The target was a thioesterase from Aeromicrobium sp. PE09-221.

Target sequence: MPIPADHARWWSTTMPVWRTSVDVLGHMTAAHYAAIYEEVSMEFFSAITGQEDPSYVNAQTTIDYRREVLHRLSPIEIRVAITRMDDSSFEMTMVLLNREQSVCSMARNHYVAWDRFERGRRSLTASEYRALQEHLAIQQE

Starting binder sequence: ERVREFYVDFTREEFIAFASDLAFSFFRPRGKHARVTFRPDPGSGTQTAIVEVDDERYIFISRR

Modelled complex:
């Protein structure tokens, strides 16, 4: 998974590396990468759609480990963009950086728009589509 | 030798924990890049986890 060239321009958030997320050597454990990406993806959806609980189903998650996340290099920054989309689905790419701005990890999630009432795949609304489109990365496909 | 497939009886949570720990066991002590992919499939009951390190690929498949 190549590092996206334009990630410095993406939407971003920061969070501390908590002591409960690291081992005795100060290195973040495998389980916490996934938890971070899930939390950040929900924050991103809330920020761009204004919905507290947007209805998207995660159909695939890929996590790339490149450099250890160290407690002493807290806080981390997670940058988020949409890297592909169609009328009912989209791909989100996340880049995790330490305080020194080194890329430590990346994640790629495939989401499908979901109708909770009908329990099935739906099209993105015009509002949702526009919000996601505003965060499209320069390097798509 | 480049692709190894395993059939296991794991829950979704067990898959995530196992595959993540395996990828990390190659990543941390050896300084190698590692990748893990999860594909849940609640419709068929088949779940797949793929761990990739260098030119090796480990595929774990559960039908339960």
């Amino acid at each position: 998974m190549p590092i996206p060239a334009d990630h410095a321009r993406w939407w971003s958030t920061t969070m501390p590396v908590w002591r409960t997320s690291v081992d005795v050597l100060g290195h973040m454990t495998a389980a916490h990468y996934a938890a971070i990406y899930e939390e950040v993806s929900m924050e991103f959806f809330s920020a761009i759609t204004g919905q507290e609980d947007p209805s998207y189903v995660n159909a695939q998650t890929t996590i790339d480990y490149r450099r250890e996340v160290l407690h002493r290099l807290s806080p981390i920054e997670i940058r988020v963009a949409i890297t592909r989309m169609d009328d009912s689905s989209f791909e989100m790419t996340m880049v995790l950086l330490n305080r020194e701005q080194s890329v430590c990890s990346m994640a790629r999630n495939h989401y499908v728009a979901w109708d909770r009432f009908e329990r099935g795949r739906r099209s993105l609304t015009a509002s949702e589509y526009r919000a996601l489109q505003e965060h499209l990365a320069i390097q798509q496909e | 030798e480049r692709v190894r497939e395993f059939y296991v009886d794991f829950t979704r949570e067990e898959f995530i924990a196992f595959a993540s720990d395996l990828a990390f066991s190659f990543f941390r002590p050896r300084g190698k890049h590692a990748r893990v992919t999860f594909r849940p499939d609640p419709g068929s009951g088949t779940q797949t986890a793929i761990v990739e390190v260098d030119d090796e690929r480990y595929i774990f498949i559960s039908r339960r």

All structures and effects on binding described here were computed, not measured in a laboratory.

The first binder variant was p.Arg28Tyr + p.Arg35Tyr + p.Phe38Trp. Loop residue Arg28 had formed salt bridges with target Asp23 and Glu68, as had strand residue Arg35 with target Asp64, while Phe38 paired backbones with target Thr61. The predicted interaction was essentially unaffected, so the starting design remained the reference. Both tyrosines packed against the target, perhaps offsetting the lost salt bridges, and Trp38 kept the pairing.

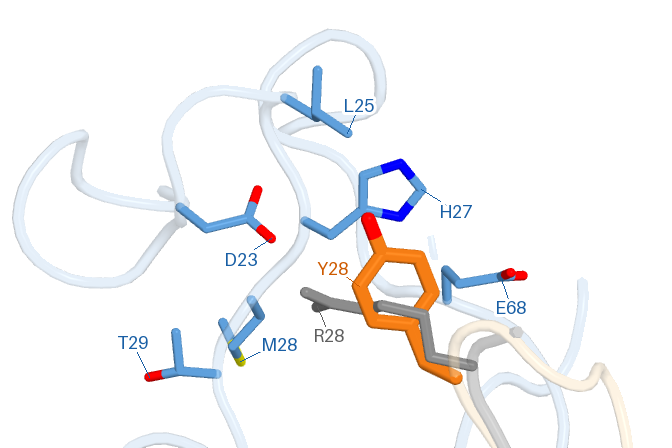
Binder mutation p.Arg28Tyr, with the old side chain gray, the new one orange, and target residues including Asp23, His27 and Glu68 blue. Here and below, any dashes link polar atoms that lie close in one sampled model; the text counts only contacts that most of the models share.

In p.Arg35Ile + p.Val36Met + p.Phe38Thr, the same two strand positions changed along with Val36, which had touched target Tyr65. What this did, basically, was leave modelled binding as it was. Ile35 packed against target Asp64 and Met36 against target Ile63. The backbone hydrogen bonds survived, which may explain the tolerance.

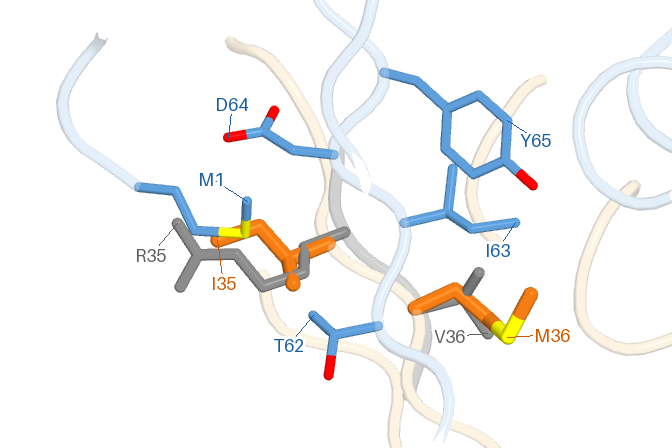
Mutations p.Arg35Ile + p.Val36Met beside target Ile63, Asp64 and Tyr65.

Variant p.Phe24His + p.Ala34Val + p.Pro42Leu altered helical Phe24, which lay against target Thr29, Ala30, Tyr33 and Tyr65; Ala34, backbone-paired with that tyrosine; and loop residue Pro42, which lacked a steady partner. It behaved as an improved binder in the prediction and became the reference. His24 kept the packing and hydrogen-bonded to target Glu68, while Leu42 reached target Val57 and Ala59. Either gain might have outweighed the packing that binder Phe27 lost.

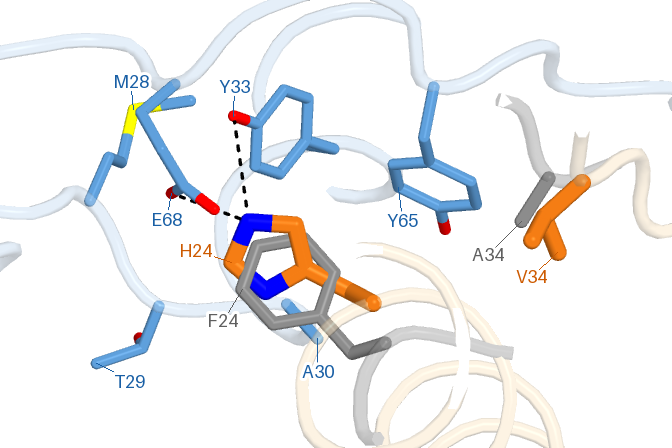
Mutations p.Phe24His + p.Ala34Val near target Tyr33, Tyr65 and Glu68.

Next came p.Asp21Glu + p.Val36Ile + p.Phe38Leu. Helical Asp21 had grazed target Ala30, and the strand residues had paired with target Ile63 and Thr61. The computed interaction benefited, and all three mutations were kept. Ile36 packed against target Ile63 as well as Tyr65, a plausible gain from its extra carbon, though its contribution was not isolated.

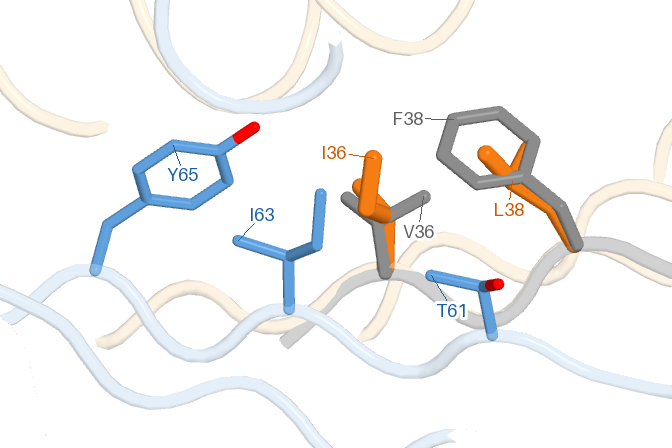
Mutations p.Val36Ile + p.Phe38Leu opposite target Thr61, Ile63 and Tyr65.

Variant p.Arg35Val + p.Ile36Tyr + p.Thr37Gln replaced side chains that had, respectively, bridged to target Asp64, packed against Ile63 and Tyr65, and hydrogen-bonded to Thr62. Its effect was to reduce predicted binding sharply. The binder could not be placed reliably, leaving no contacts to explain the loss.

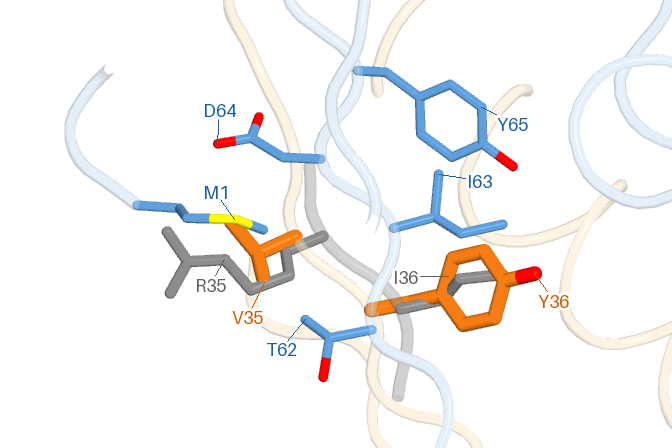
Mutations p.Arg35Val + p.Ile36Tyr with target Ile63, Asp64 and Tyr65.

Before p.Ser20Thr + p.Arg39Phe + p.Pro40Phe, helical Ser20 had touched target Ala30, while strand residues Arg39 and Pro40 met target Gln60 and Ala59. The variant was modelled as roughly equivalent to the reference and was not kept. Phe40 gained a backbone hydrogen bond to target Ala59, probably through the amide hydrogen that proline lacks. Losing the bond from Arg39 to target Gln60 may have offset this.

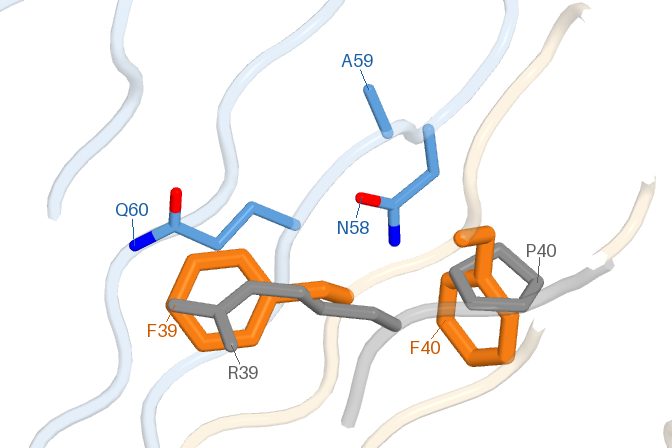
Mutations p.Arg39Phe + p.Pro40Phe along target Asn58, Ala59 and Gln60.

Variant p.Glu21Pro + p.Arg28Met + p.Arg35Asn changed Glu21, which skimmed target Ala30, and the arginines bonded to target Asp64 and the Arg66 backbone. The predicted interaction suffered greatly. Met28 lay along target Tyr65 to Glu68, but Asn35 made little contact. Lost polar bonds or a proline-strained helix could have been responsible.

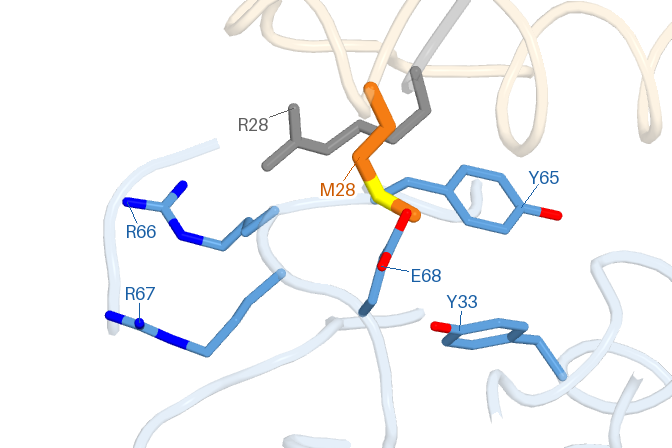
Mutation p.Arg28Met beside target Tyr65, Arg66, Arg67 and Glu68.

In p.Ser20Ala + p.Val34Lys + p.Leu42Phe, Ser20 had contacted target Ala30, Val34 target Tyr65, and Leu42 target Val57 and Ala59. What the mutations did was reduce expected binding. Each new residue kept those partners, Ala20 added target Ala31, and binder Arg28 swapped target Tyr65 for Asp23 and His27. These contacts offered no clear explanation.

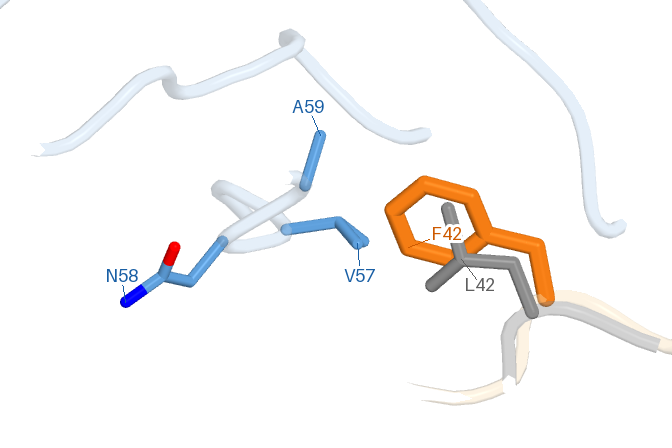
Mutation p.Leu42Phe near target Val57, Asn58 and Ala59.

Variant p.Ala23Asp + p.Ile36Met + p.Pro40Gly changed helical Ala23, which brushed target Tyr65, and strand residues resting on target Ile63, Tyr65 and Ala59. It was predicted to be a severely compromised binder. No dependable pose emerged. Since Met36 had been tolerated earlier, the new charge or glycine's flexibility seemed likelier causes.

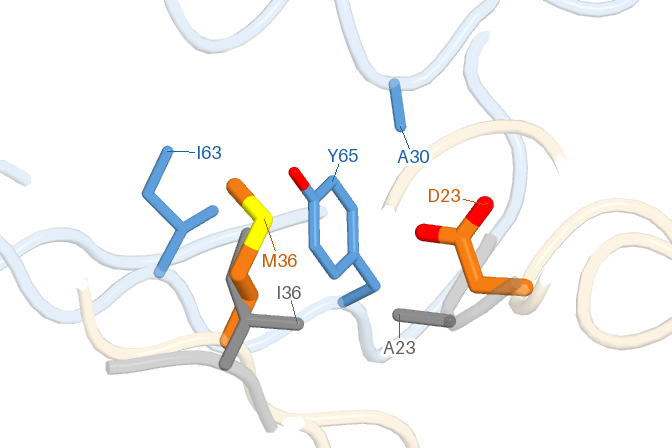
Mutations p.Ala23Asp + p.Ile36Met with target Ala30, Ile63 and Tyr65.

With p.Ala23Val + p.Arg28Thr + p.Arg39Lys, the same alanine changed alongside arginines that had hydrogen-bonded to target Arg66 and Gln60. The modelled interaction benefited, making this the reference. Val23 settled against target Ala30 and Tyr65, Thr28 touched target Glu68, and binder Phe27 regained target Tyr65 and Arg66. Fuller helix packing probably helped, although Lys39 lacked the former hydrogen bond.

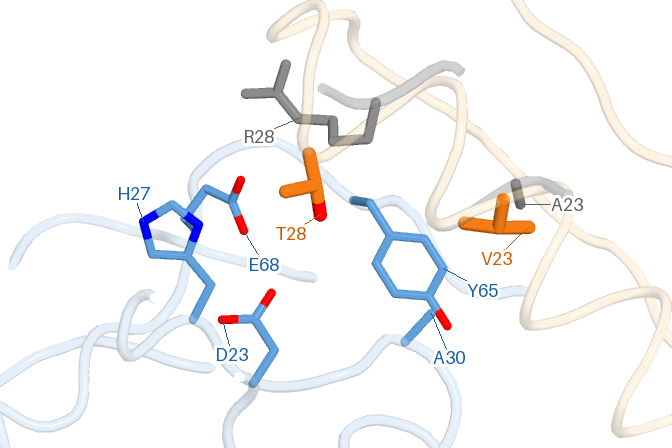
Mutations p.Ala23Val + p.Arg28Thr near target Ala30, Tyr65 and Glu68, with the old binder laid onto the new pose.

Variant p.Ser20Tyr + p.Lys39Arg + p.Pro40Val replaced residues touching target Ala31, Gln60 and Ala59, respectively. Its effect was to boost predicted binding greatly, and it became the reference. Tyr20 spread across target Ala30, Ala31, Ala34 and Ile63, apparently covering a nonpolar patch too broad for serine. New hydrogen bonds may also have contributed: Arg39 to target Gln60, Val40 to the target Ala59 backbone, and His24 to target Asp23 and Ala30.

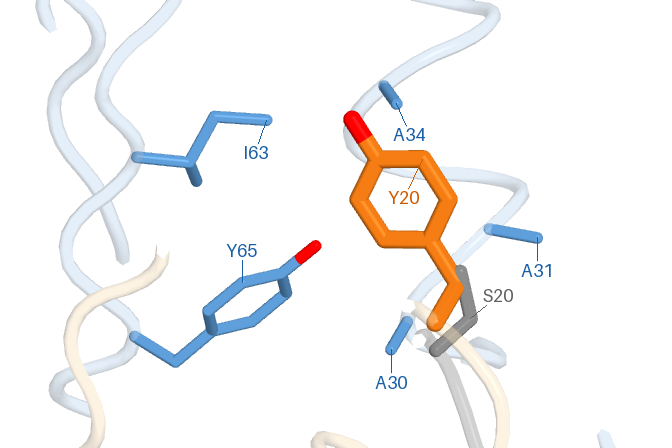
Mutation p.Ser20Tyr beside target Ala30, Ala31, Ala34 and Ile63.

In p.Phe27Arg + p.Ile36Val + p.Leu38His, helical Phe27 had covered target Tyr33 and Tyr65 to Glu68, and the strand residues had paired with target Ile63 and Thr61. The variant behaved as a badly compromised binder in the model. The pairing held and Arg27 formed a salt bridge with target Glu68, but binder His24 lost its recent hydrogen bonds. The charge pair seemingly could not replace broad aromatic packing.

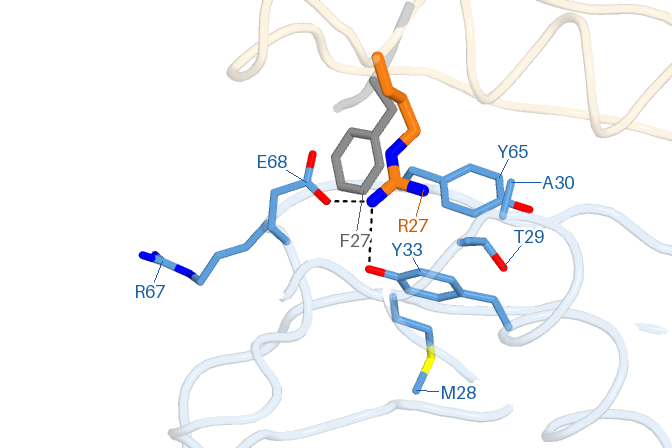
Mutation p.Phe27Arg among target Tyr33, Tyr65, Arg67 and Glu68.

Variant p.Phe27Glu + p.Ile36Val + p.Leu42Glu revisited two of those positions and changed Leu42, then resting on target Ala59 and Val112. The computed interaction suffered heavily. Glu27 found no stable partner, Glu42 only grazed target Val57, and binder Thr28 released target His27 and Glu68. Carboxylates probably suited neither site where hydrophobic side chains had packed.

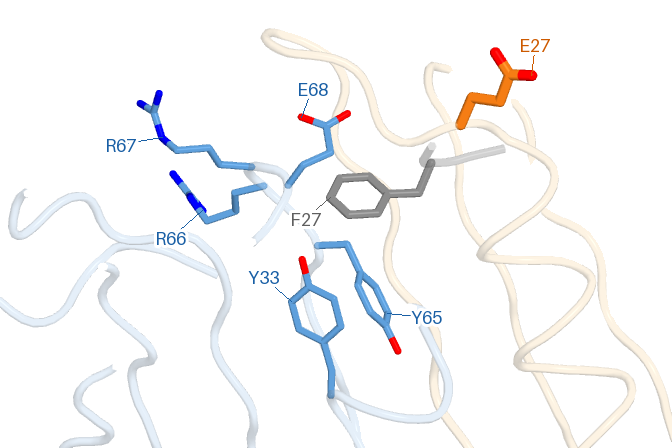
Mutation p.Phe27Glu with target Tyr33 and Tyr65 to Glu68.

Before p.Val23Glu + p.Thr28Asn + p.Lys32Leu, Val23 had touched target Ala30 and Tyr65, Thr28 had hydrogen-bonded to target Glu68, and loop residue Lys32 had skimmed target Tyr65. What the mutations did was cut predicted binding steeply. Asn28 lost steady contact, while Glu23 and Leu32 kept the old neighbours. Placing a charge against a largely nonpolar surface may have been costly, as suspected for binder Asp23.

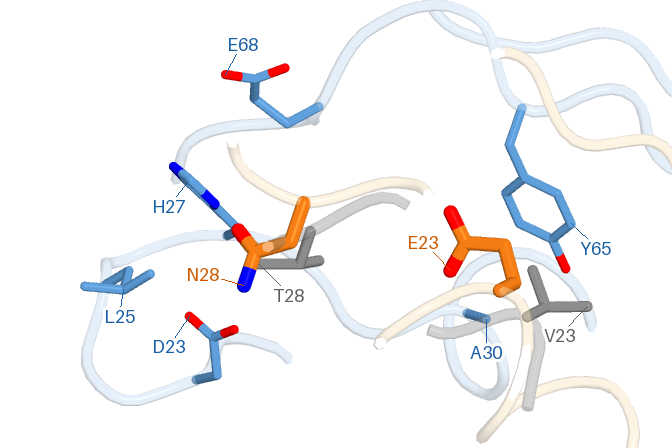
Mutations p.Val23Glu + p.Thr28Asn near target His27, Ala30, Tyr65 and Glu68.

Variant p.Val34Ile + p.Arg35His + p.Ile36Leu altered the stretch that paired with target Tyr65 and Ile63 and bridged to Asp64. It was modelled as a much weaker binder. Backbone pairing persisted, but the salt bridge vanished and binder Tyr20 lost target Ile63. Earlier variants had tolerated losing that bridge, so reshaped packing may have shared the blame.

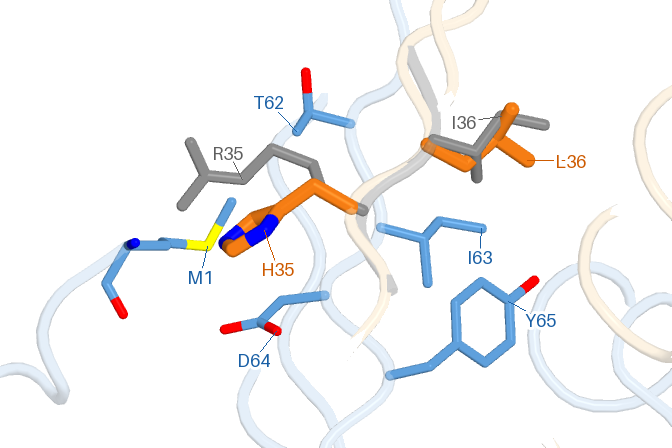
Mutations p.Arg35His + p.Ile36Leu opposite target Ile63, Asp64 and Tyr65.

In p.Lys32Arg + p.Val40Ile + p.Ser62Asn, Lys32 had brushed target Tyr65, Val40 had paired with and packed against target Ala59, and Ser62, on another binder strand, had no steady target contact. The predicted interaction benefited, and the variant became the reference. The contacts were unchanged and did not explain the gain.

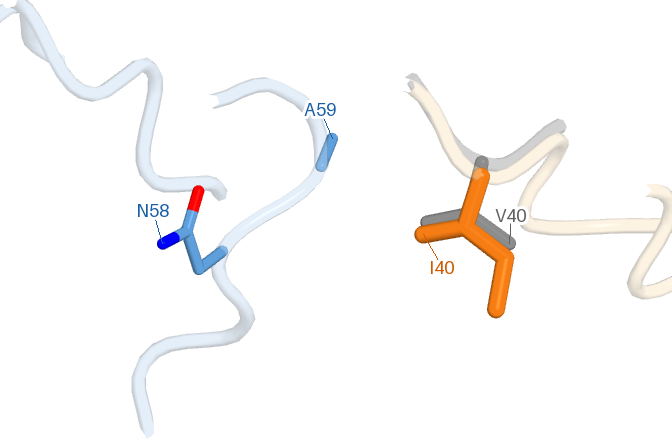
Mutation p.Val40Ile beside target Asn58 and Ala59.

Variant p.Tyr20Trp + p.His33Phe + p.Leu38Gln changed Tyr20 on the target's alanine-rich patch, loop residue His33 against target Arg66, and Leu38 opposite target Thr61. Its effect was to reduce modelled binding. Trp20 lacked the contact with target Ala30, Phe33 added target Asp64, and Gln38 stayed paired. The larger indole ring may have fitted less well.

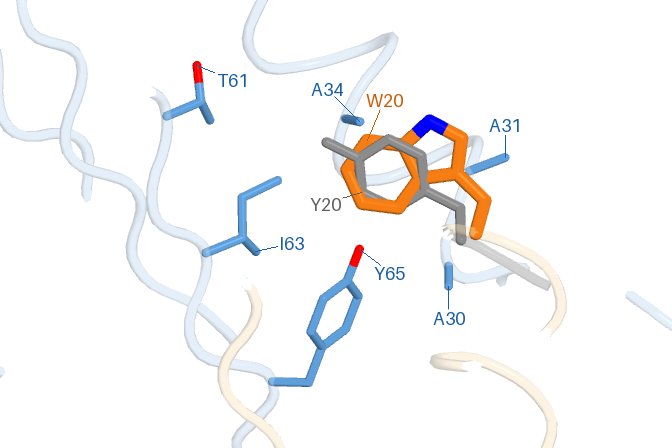
Mutation p.Tyr20Trp near target Ala30, Ala31, Ala34 and Ile63.

In p.Ile36Phe + p.Arg39Leu + p.Leu42Tyr, Ile36 had paired with target Ile63, Arg39 had touched target Gln60, and Leu42 target Ala59 and Val112. The variant behaved as a compromised binder in the prediction. Tyr42 hydrogen-bonded to the target Asn58 backbone, but Tyr20 and Ile40 stopped packing against target Ile63 and Ala59, respectively. The added rings possibly displaced their neighbours.

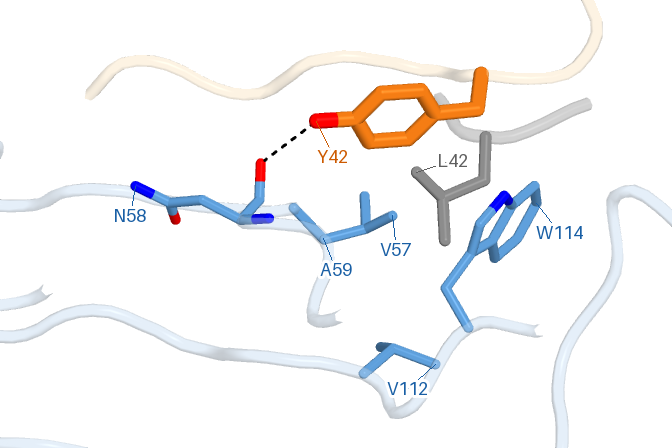
Mutation p.Leu42Tyr among target Val57, Asn58, Ala59 and Val112.

The best design overall was the reference established by p.Lys32Arg + p.Val40Ile + p.Ser62Asn. Its interface was modelled confidently, and it was predicted to bind far better than the start.

Final binder sequence: ERVREFYVDFTREEFIAFAYELVHSFFTPRGRHVRITLRIDLGSGTQTAIVEVDDERYIFINRR

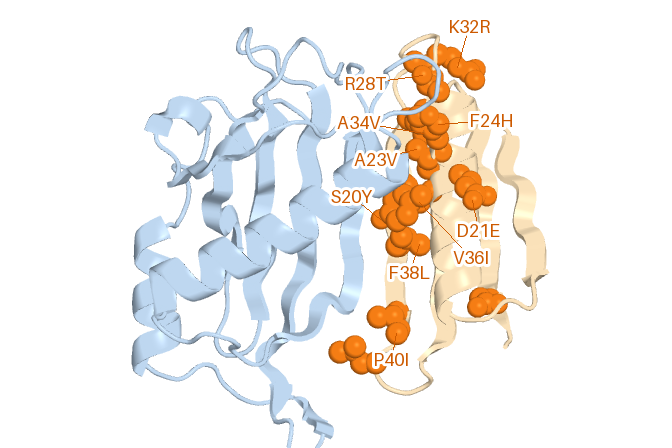
The final complex, with the target pale blue, the binder pale orange and side chains differing from the start as orange spheres.

Because mutations always came in groups, individual preferences remained inferences. The predictions favored a binder strand whose Val34, Ile36, Leu38 and Ile40 paired backbones with target Tyr65, Ile63, Thr61 and Ala59. Between these aliphatic residues, polar Arg35, Thr37 and Arg39 met target Asp64, Thr62 and Gln60, and beyond them Leu42 reached target Ala59 and Val112. On the binder helix, they favored Tyr20 over the alanine-rich patch, a small hydrophobic residue at 23, a hydrogen-bonding histidine at 24 and aromatic Phe27 against target Tyr33 and Tyr65, followed by Thr28 bonded to target Glu68. They disfavored variants with acidic residues at binder positions 23 or 42, either charge at 27, aromatic rings at 36 or 42, proline within the helix or glycine in the pairing strand.